# Designing an antibody Fv against vitellogenin-1

The target is vitellogenin-1 (vit-1) from Caenorhabditis elegans.

Target sequence: SVCKVQKNQIRTFDDVLYNTPLTTCYSLIAKDCSEEPTFAVLSKKTEKNSEEMIIKVIRGEQEIVAQLQNEEIRVKVDGKKILSEDYSAHQIERLGESDIVIELPEGEVRFDGYTIKTQLPSYSRKNQLCGLCGNNDDESTNEFYTSDNTETKDIEEFHRSYLLKNEECE

Starting Fv, with heavy chain (HC) and light chain (LC) each numbered sequentially: VH: EVQLVQSGAEVKKPGSSVKVSCKASGGTFSNYAISWVRQAPGQGLEWMGVIIPIFGTANYAQKFQGRVTITADESTSTAYMELSSLRSEDTAVYYCARGKYRGSYFDYWGQGTLVTVSS VL: NFMLTQPHSVSESPGKTVTISCTRSSGSIASYYVQWYQQRPGSAPTTVIYEDNQRPSGVPDRFSGSIDSSSNSASLTISGLKTEDEADYYCQSYDSSTHFVVFGGGTKLTVL

A model of the two together, with the target as the first chain:
């Protein structure tokens, strides 16, 4: 299953397409919401009118932040900039000058500054997913579930429940 | 109605640890920030740290780094604060407080938990 | 790190207006939201102003907040002062580098 975020749209793990105008505040894209969470993927825009994003991946105790700068992906792990020759030590793979893959416990995140693709195995239903990418239950007609697991038909309510506002953004 | 209910008062000896709980009811827990704030007798409010349960990560005030551990259990909607190596100056009322995100204002406060550290 | 300085105490008569100041020692007061909390004796704090000048539901409109960039301070103003307003008041803002919360030292308001 793949969730794709680009151009203010999300195609969920369950192949549901909807508009989600991301902001300069982080939004929760996908998270392991099991009793023992193993990862989270978040994203924000670099600027209000940009399609360029910053991605944050929380993997265990590590925080990985990546963004495109000067046509090259720049990666920080726990706030420290790392160079491409050190990516493999952090389970990150460079696919091109502006394209990386960040390994997850049971999947991967691919990012190029403009598109986020979160790929999980088809059996990852055991991981109990939450976030804007949905729950990966193989139902394309699912109604949206907010962060408190409440069904909603209001896409703005769904989106707001995963938005992490603070005083430094939007 | 959202409520934050904290565990009861504790009396501790110097050098020991205390773990205070904060259970949320009547609202969502996982995507909110839970902060811990203490107030020594006759003193002002002092922020200790924060956790966002959905991320499982905590941030601590520099003063408490190394002595405080903040955790959360999403399944029970409960946050915990553990303060180790207690001293008499740690005698205070400890509050939990909820915000919508890490840097937000606190929209709900727990009732407070008195921790007394005496020999 | 920075400090938020408040007067230790203020007093005023019922029906009058009181203003409590909150001065930021470094960095701009205008760069981060300021909150105001009221704490009555023996009780947990409650929010009376958030995001500089917003009132939560249930807080009377006689409570107002403002920011003065020239003095690098925030103010809580309580008009039509009532005896029930007697409490400690704390301002709160943020550290720019870490999202750390900082409280002012607190102001005891006495209504005579």
């Amino acid at each position: 299953s793949v969730c794709k975020v680009q151009k203010n749209q999300i195609r969920t793990f369950d192949d549901v397409l909807y508009n989600t105008p991301l902001t300069t505040c982080y939004s929760l894209i996908a998270k392991d919401c099991s009793e023992e969470p193993t990862f989270a993927v978040l994203s924000k825009k670099t600027e209000k009118n940009s399609e360029e994003m910053i991605i944050k991946v929380i993997r265990g105790e590590q925080e990985i932040v990546a963004q495109l700068q000067n046509e090259e992906i720049r990666v920080k792990v726990d706030g420290k900039k790392i160079l491409s020759e050190d990516y493999s030590a952090h389970q990150i793979e460079r696919l091109g000058e502006s394209d990386i893959v960040i390994e997850l416990p049971e999947g991967e995140v691919r990012f190029d500054g403009y598109t986020i693709k979160t790929q999980l195995p088809s059996y990852s239903r055991k991981n109990q997913l939450c976030g804007l990418c949905g729950n990966n239950d193989d139902e394309s007609t699912n109604e949206f579930y907010t962060s408190d697991n409440t069904e909603t038909k209001d896409i703005e309510e769904f989106h707001r429940s995963y938005l992490l506002k603070n005083e430094e953004c939007e | 109605e959202v409520q934050l209910v904290q565990s009861g008062a504790e009396v501790k000896k110097p050098g020991s640890s205390v773990k205070v709980s904060c259970k949320a009811s009547g609202g969502t827990f996982s995507n909110y920030a839970i902060s811990w704030v203490r107030q020594a007798p006759g003193q002002g409010l002092e922020w200790m740290g924060v956790i966002i349960p959905i991320f499982g990560t905590a941030n601590y005030a520099q003063k408490f780094q190394g002595r405080v551990t903040i955790t959360a259990d999403e399944s029970t909607s409960t946050a915990y604060m553990e303060l180790s190596s207690l001293r008499s100056e740690d005698t205070a009322v400890y509050y939990c407080a909820r915000g919508k995100y890490r840097g937000s204002y606190f929209d709900y406060w727990g009732q407070g938990t008195l921790v007394t550290v005496s020999s | 790190n920075f400090m938020l300085t408040q007067p230790h105490s203020v007093s005023e008569s019922p029906g009058k207006t009181v203003t409590i100041s909150c001065t930021r020692s470094s960095g701009s007061i205008a760069s981060y939201y300021v909150q105001w909390y009221q704490q009555r004796p023996g009780s947990a704090p409650t929010t009376v102003i958030y995001e500089d000048n917003q009132r939560p539901s249930g807080v009377p409109d006689r409570f107002s907040g403002s920011i003065d960039s020239s003095s690098n301070s925030a103010s809580l103003t309580i008009s039509g002062l009532k005896t029930e307003d007697e409490a400690d008041y704390y301002c709160q803002s943020y550290d720019s580098s870490t999202h750390f919360v900082v409280f002012g030292g607190g102001t005891k308001l006495t209504v005579l």

Every complex described here is a computed model, and every binding outcome is a prediction drawn from those models rather than a measurement.

## CDR-H2 and the CDR3 loops

Trial 1 makes the replacements HC A58P and LC F100W, and the result is as poor a predicted binder as the start. Proline restricts the CDR-H2 backbone and tryptophan enlarges a CDR-L3 ring, but neither Fv can be placed reliably on the target, so there are no contacts to compare. The start remains the working design.

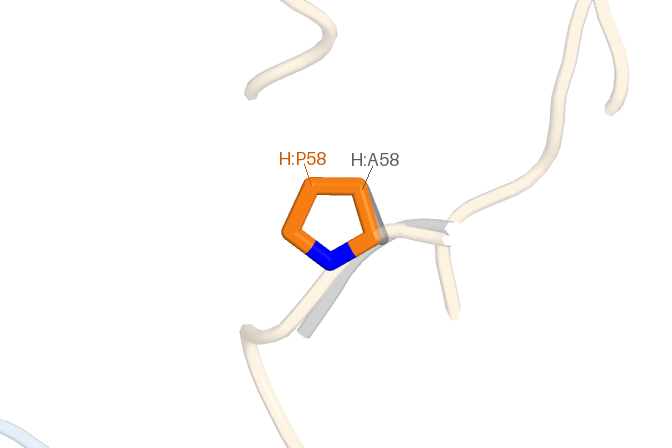
HC A58P is shown with the old side chain gray and the new one orange; target residues, blue in close-ups, are too distant to appear here. The close-ups each come from a single predicted structure, whose polar contacts are dashed; the discussion ignores those that don't recur across predictions.

Trial 2 pairs HC G56N with LC F100W and gives an equally poor predicted binder. Exchanging a flexible CDR-H2 glycine for a residue with a polar amide still leaves no defined binding mode.

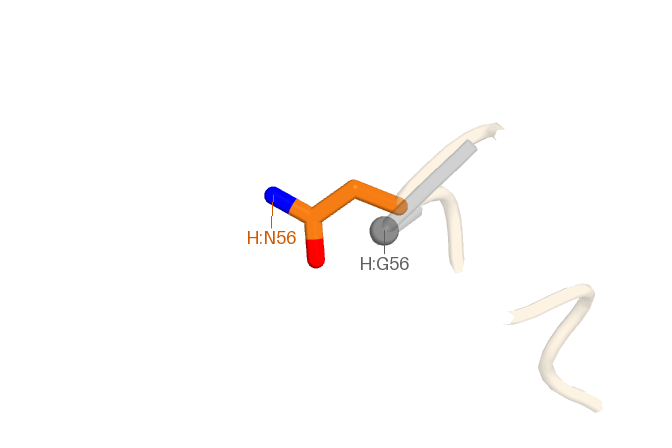
HC G56N is shown with no target residue close enough to draw.

Trial 3, HC V50I with LC F100W, is no better a predicted binder than the start. The CDR-H2 side chain grows by one carbon, and the placement of the Fv stays uncertain.

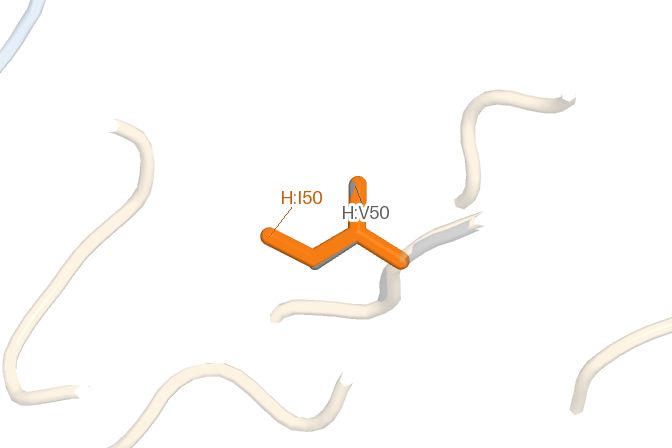
HC V50I is shown without any nearby target residue.

Trial 4 combines HC G103N with LC F100W, and the predicted binder is just as poor. An amide in the middle of CDR-H3 does not settle the complex either, and none of the replacements so far is kept.

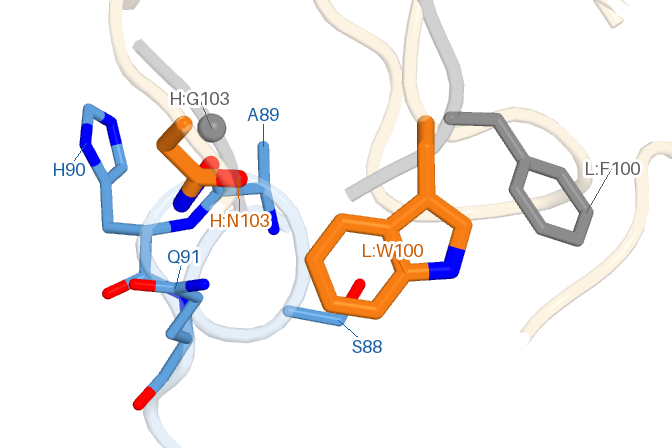
HC G103N and LC F100W are shown with target S88, A89, H90 and Q91.

Trial 5 introduces HC G99S and HC Y108I, giving a far better predicted binder that becomes the working design. The Fv now has a well-defined position against the target's strands and adjoining loops, yet neither new residue touches the target consistently. They sit at opposite ends of CDR-H3, so I infer an indirect effect: a less flexible residue at HC 99 and a smaller, branched one at HC 108 may help the loop adopt a suitable shape. This trial cannot divide the credit between them.

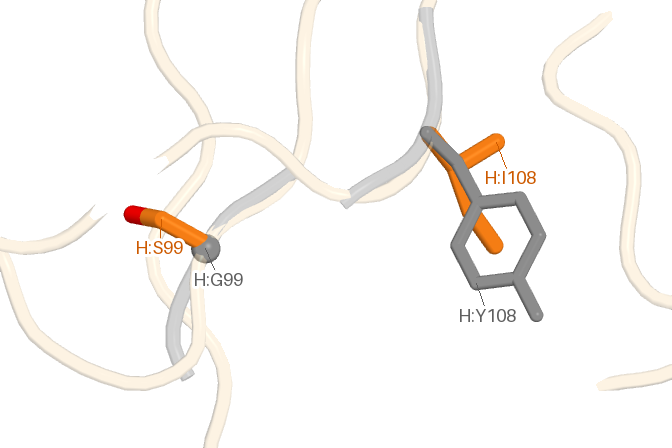
HC G99S and HC Y108I are shown with no target residue in drawing range.

## The target-facing loop tips

Trial 6 tries HC F55W, HC R102Y and LC H99T, and the variant is a far poorer predicted binder. In the working design, HC F55 rests against target P37, T38, F39 and I58, while its backbone hydrogen-bonds to target K31. HC R102 and LC H99 both lie against target E61 and hydrogen-bond to its backbone. HC R102 also touches target D78 and bonds through its own backbone to target E63.

With the replacements, the binding mode is no longer defined. Tryptophan may be too large for the phenylalanine's site, tyrosine gives up a positive charge among acidic residues, and threonine may not reach as far as histidine. Any of these could be responsible, and all are discarded.

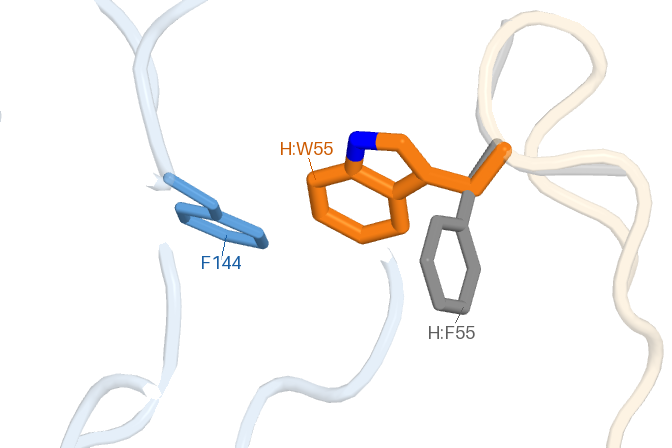
HC F55W is shown with target F144.

Trial 7, with HC Y32G, HC R102I and LC Y32Q, yields a much poorer predicted binder. HC Y32 touches target N166 and hydrogen-bonds to target E167 and E168, whereas glycine makes no lasting contact. HC I102 keeps the backbone bond to target E63, still touches target D78 and adds a backbone bond with target G79, but it loses target E61. LC Q32 only grazes target K80, where the tyrosine lies against that lysine and bonds to the backbone of target D78.

HC S30 gains hydrogen bonds to target N166 and E167, while HC I52 and HC Y101 lose contacts. The gains apparently cannot make up for the missing rings and charge, and the working design stands.

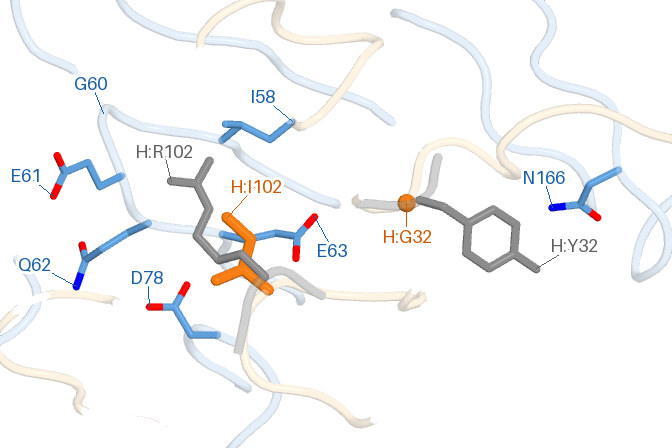
HC R102I and HC Y32G are shown with target I58, G60, E61, Q62, E63, D78 and N166.

## The base of CDR-H3 and neighbouring CDR-L3

Trial 8 makes HC S99G, HC I108Y and LC F100Y, producing a far poorer predicted binder. None of the outgoing residues has a persistent target contact, yet the Fv loses its defined position. Because this restores the starting heavy chain, it supports a structural role for the base of CDR-H3.

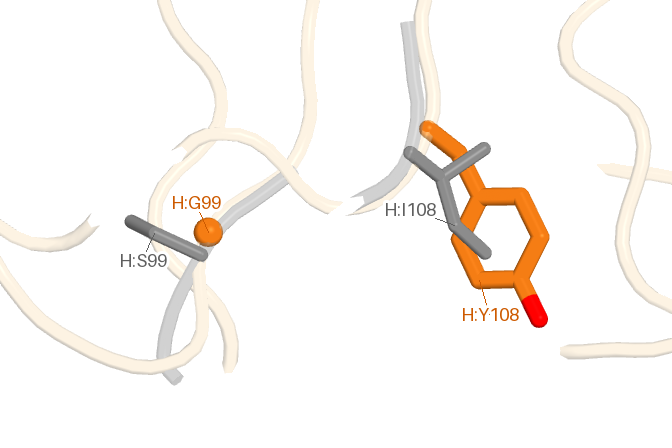
HC S99G and HC I108Y are shown with no target residue near enough to include.

In trial 9, HC S99D, HC I108Y and LC F100W also make a far poorer predicted binder. Again there is no reliable complex to inspect. Tyrosine at HC 108 is common to this trial and the previous one, although a charge at the loop base could carry its own cost.

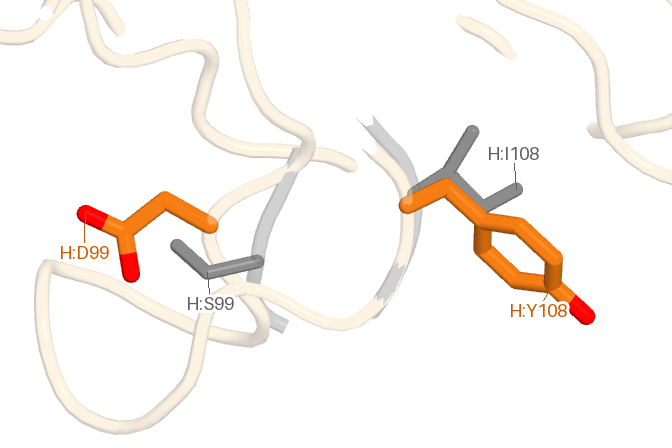
HC S99D and HC I108Y are shown without target neighbours.

Trial 10 brings together HC S99G, HC Y105A and LC F100W, and is a poorer predicted binder. These positions have no stable target contact before or after, but the interface shifts. HC Y101 loses target E63 and V65, and HC V2 loses target E167, while HC F55, N59 and R102 gain contacts around target G60 and E61.

The complex stays defined with HC G99 when HC I108 is present, which suggests that the isoleucine matters more than the serine, though neither is tested alone. The trial 5 sequence remains the working design.

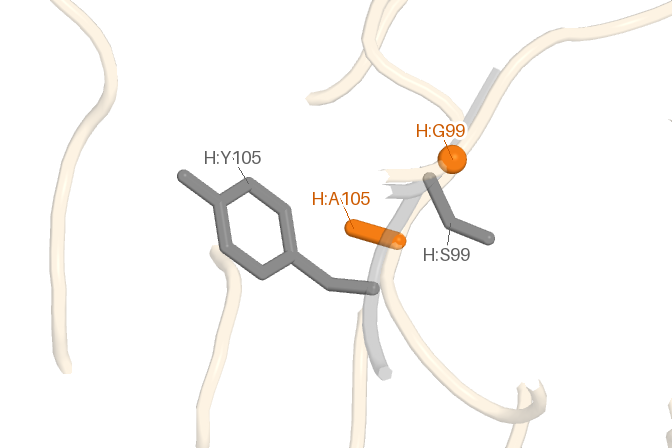
HC S99G and HC Y105A are shown with no target residue close by.

## CDR-H1, CDR-L1 and their supporting residues

Trial 11 combines HC N31D, HC V50G, HC Y105A, LC Y32H and LC F100W; it is a slightly better predicted binder and becomes the working design. HC N31 touches target Y26 and hydrogen-bonds to target K56, whereas HC D31 bonds to that lysine through its backbone and touches target L164. A negative charge near the lysine is plausibly favorable. LC H32 preserves the tyrosine's bond to the target D78 backbone and its contact with target K80.

The other replaced positions make no steady contact. Elsewhere, HC I52 reaches target I58, and HC G103 gains a backbone-to-backbone bond with target D78 as HC Y101 loses touch with that residue. No single replacement can claim the gain, but the tolerance of HC A105 and LC W100 here hints that HC S99G is the liability in trial 10.

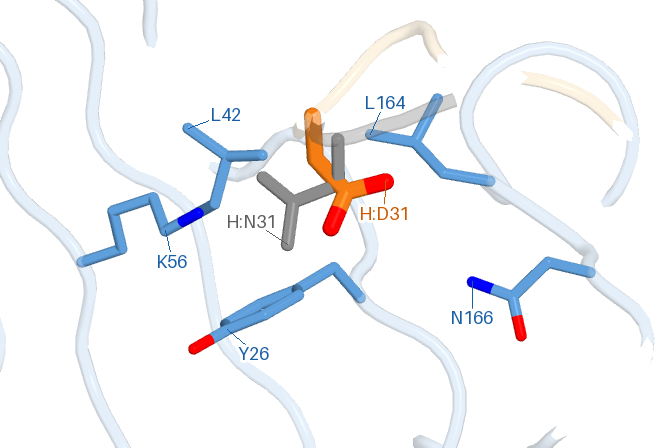
HC N31D is shown with target Y26, L42, K56, L164 and N166.

Trial 12 makes HC T28P and HC D31N, and is about as good a predicted binder as the working design. Proline trades the threonine's hydrogen bond to the target K165 backbone for close contact with target N166 and E168, while HC N31 keeps the aspartate's contacts. The HC G27 backbone gains a bond to target E167 and HC R102 settles against target E63, but HC I54 loses target L164. These changes may roughly cancel, and the pair is not adopted.

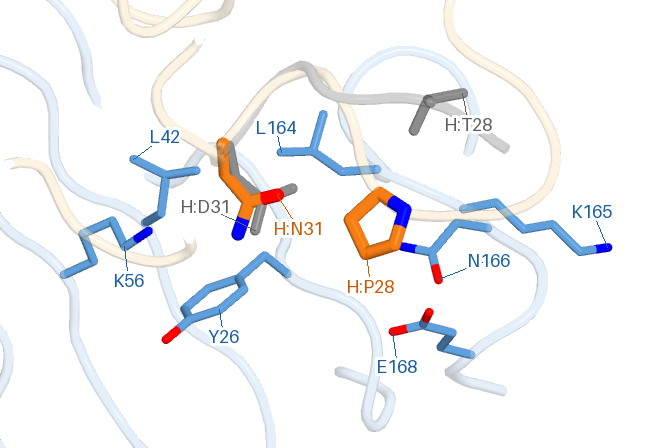
HC T28P and HC D31N are shown with target Y26, L42, K56, L164, K165, N166 and E168.

Trial 13 uses HC T28P, HC G50A and LC H32N to give a better predicted binder, and all three are carried forward. HC P28 again exchanges the target K165 bond for contact with target N166 and E168, and the gains at HC G27 and HC R102 recur. Proline may hold CDR-H1 in a shape that suits this target loop.

HC A50 has no consistent target contact, HC I52 loses target E63, and LC N32 gives up the target D78 bond and only brushes target K80. The contacts therefore do not fully explain why this trial fares better than trial 12.

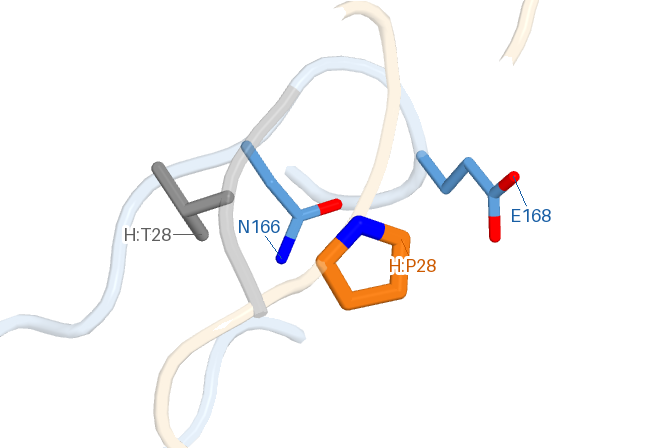
HC T28P is shown with target N166 and E168.

Trial 14, HC P28T with HC A58P, is a slightly poorer predicted binder and is set aside. Threonine hydrogen-bonds to target N166 in place of the proline's packing, and HC 58 stays out of steady contact. HC T57 gains a bond to the target P37 backbone, but HC G27, D31 and N59 lose contacts with target E167, Y26 and E61, respectively.

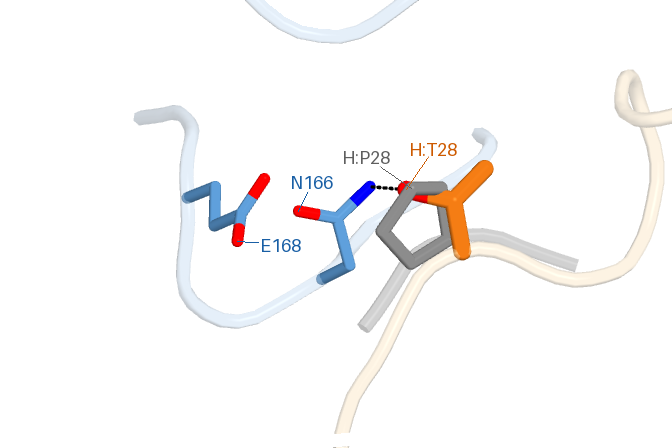
HC P28T is shown with target N166 and E168.

Trial 15 makes HC P28T alone, and the outcome is a slightly poorer predicted binder. Threonine lies against target L164 and K165 and makes backbone bonds to target K165 and N166, while the HC E1 backbone picks up target E167. Lost are the proline's contacts, the HC G27 bond to target E167 and the HC R102 bond to the target G60 backbone. This isolates a small advantage for proline, which stays. The HC G27 bond comes and goes with proline in each of these comparisons, suggesting that it positions the neighbouring backbone.

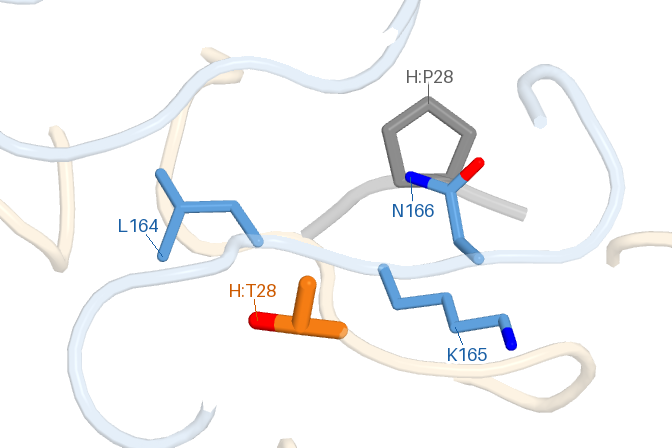
HC P28T is shown with target L164, K165 and N166.

## The whole interface

The best design is that of trial 13, a far better predicted binder than the start, with a confidently modelled interface. It carries HC T28P, N31D, V50A, G99S, Y105A and Y108I, together with LC Y32N and F100W.

Final sequence: VH: EVQLVQSGAEVKKPGSSVKVSCKASGGPFSDYAISWVRQAPGQGLEWMGAIIPIFGTANYAQKFQGRVTITADESTSTAYMELSSLRSEDTAVYYCARSKYRGSAFDIWGQGTLVTVSS VL: NFMLTQPHSVSESPGKTVTISCTRSSGSIASNYVQWYQQRPGSAPTTVIYEDNQRPSGVPDRFSGSIDSSSNSASLTISGLKTEDEADYYCQSYDSSTHWVVFGGGTKLTVL

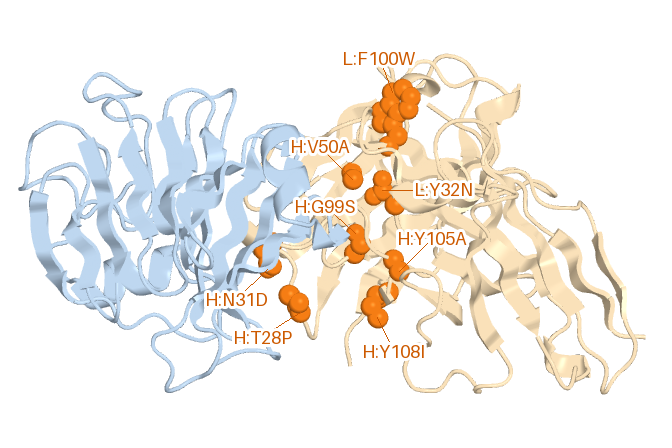
The final complex is shown with the target pale blue, the binder pale orange and the side chains that differ from the start as orange spheres.

The predictions favor a hydrophobic CDR-H2, with HC I52 against target I58, HC I54 against target L28, L42 and L164, and HC F55 over target P37 to F39. In CDR-H3, they favor an aromatic HC Y101 across target E63, V65, K76 and G79, and a long, positive HC R102 among target E61, E63 and D78. Polar rings complete that side: LC H99 meets target E61 and Q62, LC Y94 bonds to target D78, and LC Y33 lies against target K80. In CDR-H1, proline is modestly preferred at HC 28, and HC D31 forms a salt bridge with target K56, although its separate value is untested.

Behind the contact surface, the predictions favor serine at HC 99 together with isoleucine at HC 108, and no variant with HC Y108 has a defined binding mode. They also argue against the combinations that replace HC R102 while enlarging HC F55 and shortening LC H99, or while removing the rings at HC 32 and LC 32.